Nanobody design against a bacterial response regulator

Our target is a response regulator transcription factor from Pseudomonadota: MKSAPEQTVFVVDDDDAVRDSIQELVESVGLQAEGYASAFAFLDSFQPWHSGCLVLDVRMAAMSGLALQERLNELGFKIPVIVLTGHGDVPMAVQAMKAGAVDFIQKPYRDQALLDSINAALVLDAAVRRSSSAAESLEHQLATLTEREREVLNQTLTGSTSKEIARELSVSPRTVEAHRQNLLRKLGIATVKELMLQLAPQVRDR

Our starting binder is a nanobody: EVQLVESGGGLVQAGGSLRLSCVASGITSILYNMAWYRQPPGNERDWVATIGITTTVYADSVKGRFTVSRDNAKNTLYLQMNSLEPEDTATYYCWDYYLNIWGQGTLVTVSS

The site centres on the target's G100–V102 loop and the strand residues D103 and F104. Helices flank them, presenting V94, M97 and K98 in one patch and A120, A121, L124 and V128 in another. The binder engages it with all three CDR loops and framework residue W47. Numbering runs sequentially along each chain, without an antibody scheme. Every structure and binding outcome here is computed rather than measured.

Each trial makes replacements in the parent, the best design so far.

1. We begin with G to R at position 52 and I to A at position 53, which, per the model, greatly impair recognition. In the parent's CDR2, G52 only brushes target M97 and V102, while I53 pairs backbones with V102 and nestles against A120 and A121. The variant cannot be placed reliably, so we can only infer that arginine crowds the site, alanine underfills it, or both.

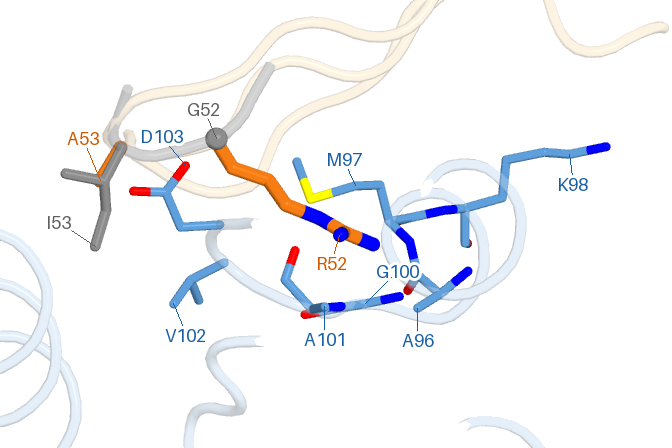
G to R at 52 and I to A at 53, overlaid on the parent's pose near target M97 and V102, with old side chains gray, new ones orange and target residues blue. Each close-up shows one of several predicted models, with close polar atoms joined by dashes; the text follows the consensus of the predictions, so the two can differ.

2. T to V at position 55 and Y to F at position 98 give a better predicted binder than the parent. V55 gives up threonine's side-chain hydrogen bond to target D103, but now touches M97 as well as F104. In CDR3, F98 keeps tyrosine's contacts with target K78, V102, L124 and V128. Both replacements remove a hydroxyl from largely nonpolar surroundings, so either could be responsible. We carry both forward.

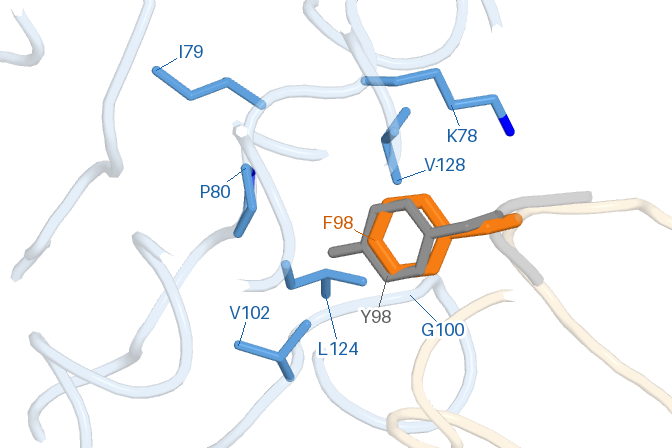
Y to F at 98, among target K78, V102, L124 and V128.

3. T to S at position 54 makes the nanobody bind better in the model. Serine keeps the hydrogen bonds to target D103 while shedding threonine's packing against it. Elsewhere, binder Y97 gains packing and a backbone hydrogen bond with target K78, and binder V55 loses its backbone bond to D103. Perhaps dropping the methyl lets the binder settle differently. S54 joins the parent.

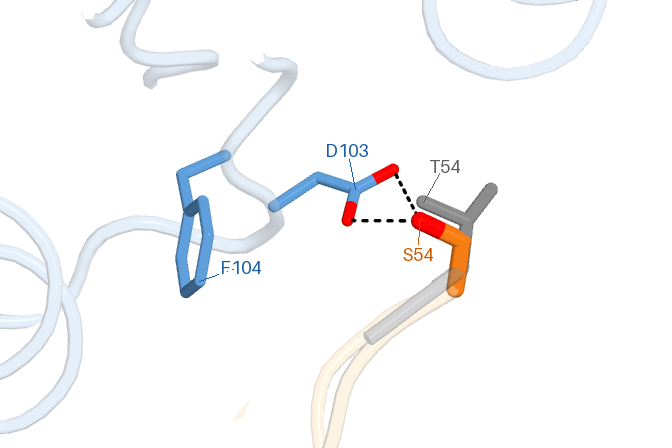
T to S at 54, beside target D103 and F104.

4. After I to L at position 53 and V to E at position 55, the binder is predicted to hold on more loosely. Leucine meets the same target residues as isoleucine. Glutamate recovers the backbone bond to target D103 but loses M97, and its charge may be unwelcome near that aspartate. This trial cannot separate the two effects.

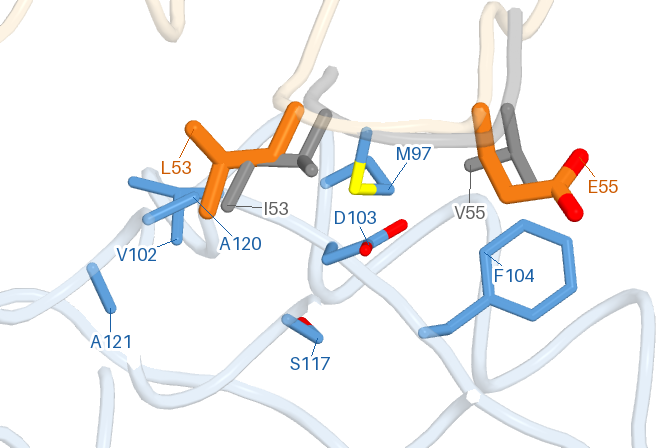
I to L at 53 and V to E at 55, with target M97, D103, F104 and A120.

5. The replacement of T to G at position 50 sharply reduces predicted affinity. Threonine rests against target M97, whereas glycine makes no lasting contact, and binder Y97 also stops packing against target K78. Lost packing and a more flexible CDR2 are both plausible causes.

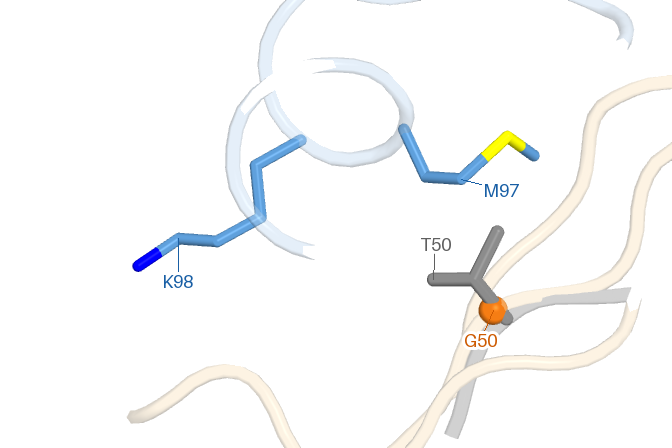
T to G at 50, near target M97 and K98.

6. With V to Y at position 57, the modelled binder falls far short of the parent. Valine fits against target V94, M97 and F104, and tyrosine loses F104. Binder N33 also lets go of target G100, and binder W47 of target K98. Despite new CDR3 contacts, the large ring seems to disturb the wider fit.

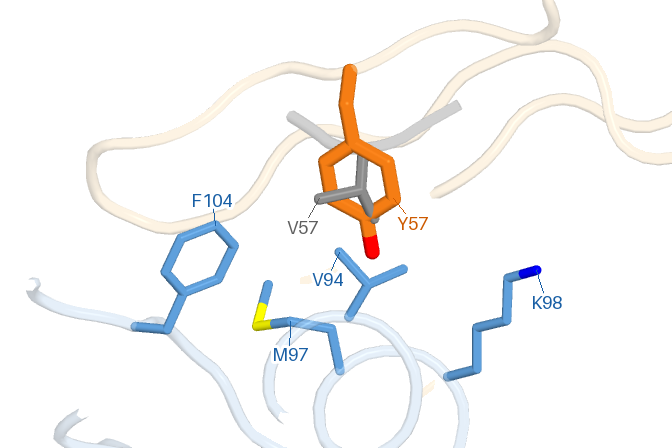
V to Y at 57, with target V94, M97, K98 and F104.

7. Per the model, I to K at position 53 and Y to E at position 97 severely impair recognition. The parent's I53 occupies a mostly nonpolar patch, while its Y97 hydrogen-bonds to target N73 and lies against K78 and G100. No dependable pose emerges for the variant. Burying either new charge could be costly, but we have no contacts to check.

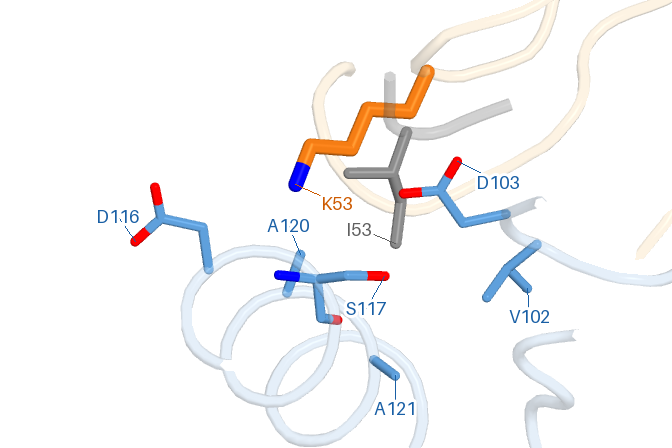
I to K at 53, with target V102, D103, A120 and A121.

8. I to L at position 51 and I to F at position 53 yield a far poorer predicted binder. Position 51 loses its glancing touch on target M97. F53 keeps isoleucine's partners and reaches target L124 too, but binder N33 loses its hydrogen bond to the M97 backbone. The ring may be too bulky, though L51 could also contribute.

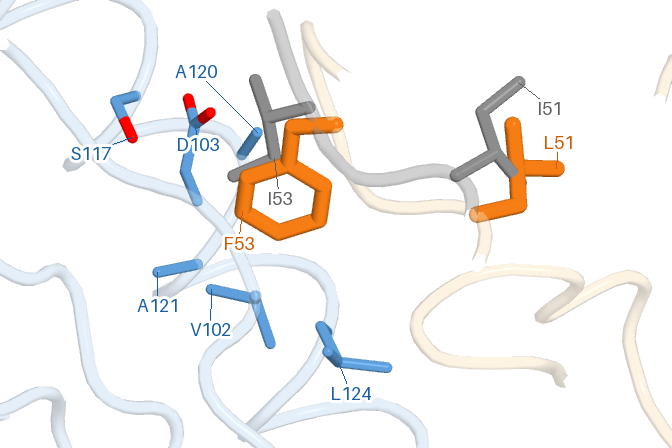
I to L at 51 and I to F at 53, with target V102, A120 and L124.

9. S to W at position 54 is expected to make the nanobody bind worse. Tryptophan lies against target D103 and S117, but the hydrogen bonds to D103 disappear. Extra surface apparently cannot replace a small hydroxyl matched to a carboxylate.

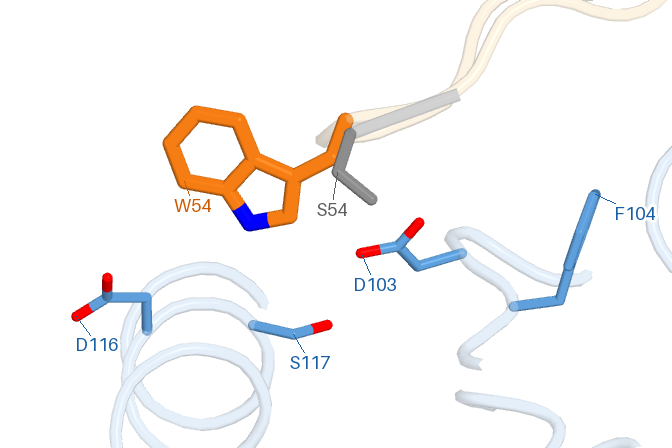
S to W at 54, near target D103 and S117.

10. After I to L at position 53 alone, the computed grip is looser than the parent's. Its own contacts persist, yet binder I30 slips off target L124, and binder Y97 off target K78. Moving a branch along the side chain seems enough to shift the other loops, so leucine could account for the loss in trial 4.

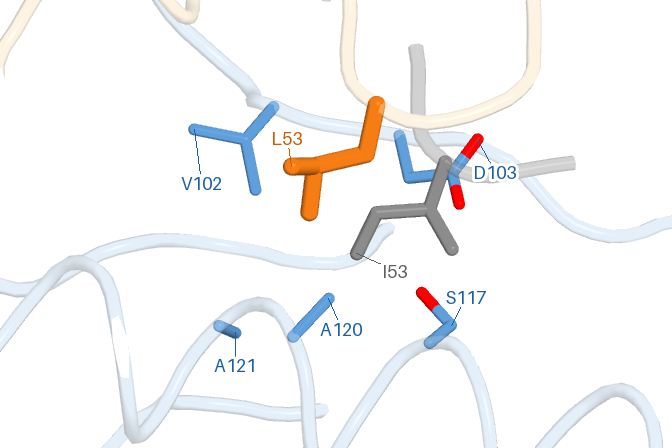
I to L at 53, among target V102, D103, A120 and A121.

11. Together, V to S at position 55 and Y to T at position 97 reduce predicted affinity. S55 hydrogen-bonds to target D103 but leaves M97, as does binder V57. The short T97 keeps target G100 and loses N73 and K78. The new polar bonds apparently do not repay these combined losses.

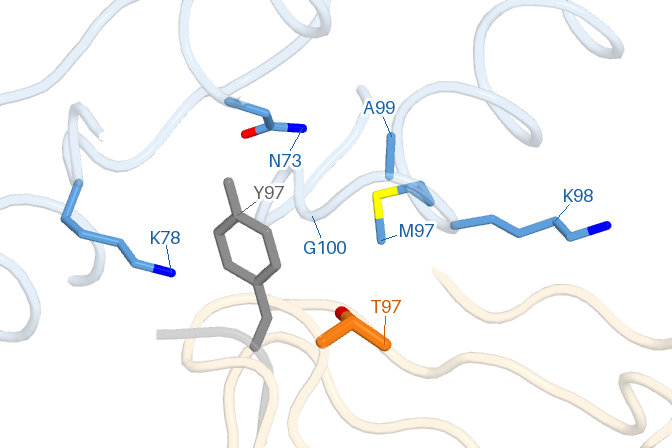
Y to T at 97, with target N73, K78 and G100.

12. With V to L at position 57, the binder is predicted to underperform the parent badly. Leucine touches target A93 and V94, abandoning M97 and F104. Binder N33 loses target G100, and binder Y97 its bond to target N73. As with tyrosine, a larger side chain here appears to unseat other loops.

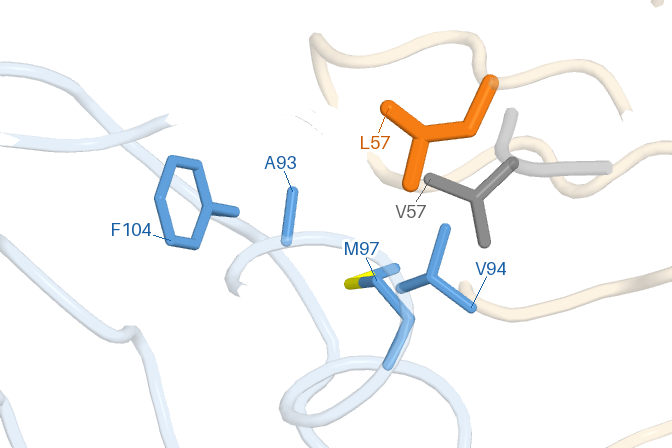
V to L at 57, with target A93, V94, M97 and F104.

13. Per the model, I to P at position 30 and N to Q at position 33 enhance recognition. In CDR1, proline keeps the contact with target L124, and neighbouring S29 now meets target A127. The longer Q33 drops the hydrogen bond to target G100, retains those to the M97 and A101 backbone, and adds packing against A101 and V102. Loop stiffening, longer reach or both may help. We carry both forward.

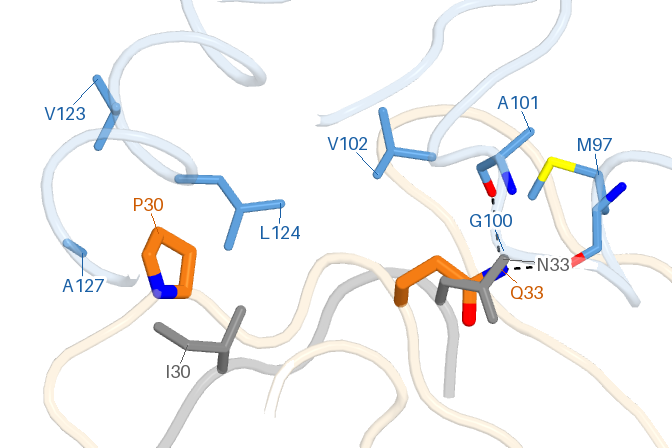
I to P at 30 and N to Q at 33, with target M97, A101, V102 and L124.

14. S to R at position 54 and Y to E at position 97 give a much poorer predicted binder. Arginine forfeits the hydrogen bonds to target D103 and approaches the target's similarly charged R110. Glutamate loses target N73 and K78, merely skimming M97 through G100. Either replacement could explain the drop.

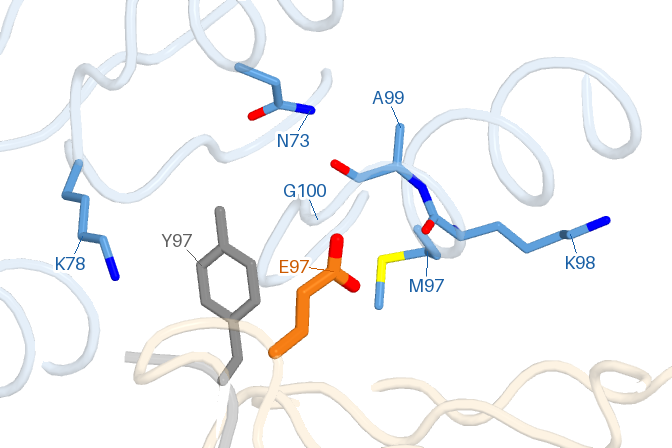
Y to E at 97, with target N73, K78 and M97 through G100.

15. I to T at position 53 and V to T at position 57 make predicted binding far worse. T53 adds hydrogen bonds to target V102 and D103 but loses A121, while T57 keeps valine's partners. Binder P30 leaves target L124, and binder S54 loses its backbone bond to D103. Hydroxyls may be a poor fit for one or both nonpolar patches, and the parent stands.

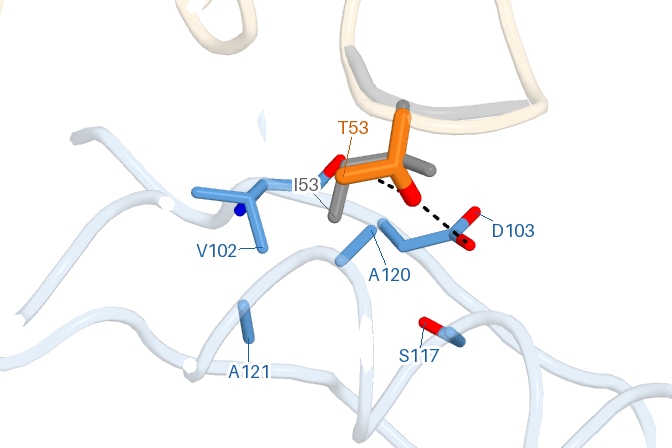
I to T at 53, among target V102, D103, A120 and A121.

The best design comes from trial 13, carries P30, Q33, S54, V55 and F98, and is predicted to bind far better than the start: EVQLVESGGGLVQAGGSLRLSCVASGITSPLYQMAWYRQPPGNERDWVATIGISVTVYADSVKGRFTVSRDNAKNTLYLQMNSLEPEDTATYYCWDYFLNIWGQGTLVTVSS

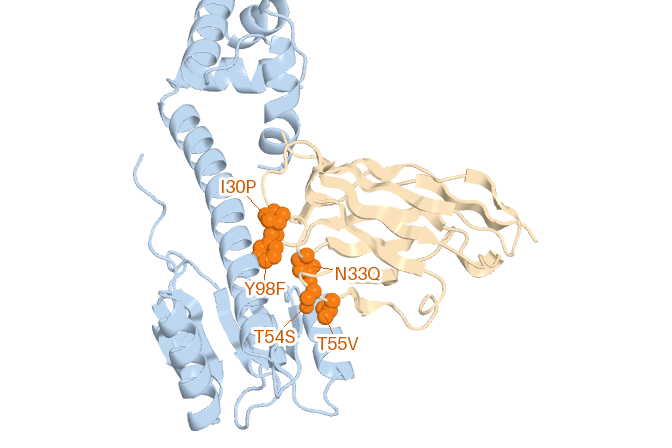
The final complex, with the target pale blue, the binder pale orange and side chains that differ from the start as orange spheres.

So what does this target want? The predictions favor a compact CDR2. That means isoleucine at 53, pairing backbones with target V102 and filling the space by A120 and A121, and serine at 54 to bond with target D103. It also means threonine at 50 and valines at 55 and 57 to cover the patch around target M97.

Around that core, they favor tyrosine at 97 reaching target N73 and K78, phenylalanine at 98 and proline at 30 against target L124, and glutamine at 33 bonding to the target's backbone. Those four preferences, like that at 55, rest on paired replacements.

The predictions disfavor larger side chains at 54 or 57, glycine at 50 and even leucine at 53. Every variant that introduced a charge also fared worse, though always alongside another replacement. Here, a snug fit appears to matter more than added bulk or extra hydrogen bonds.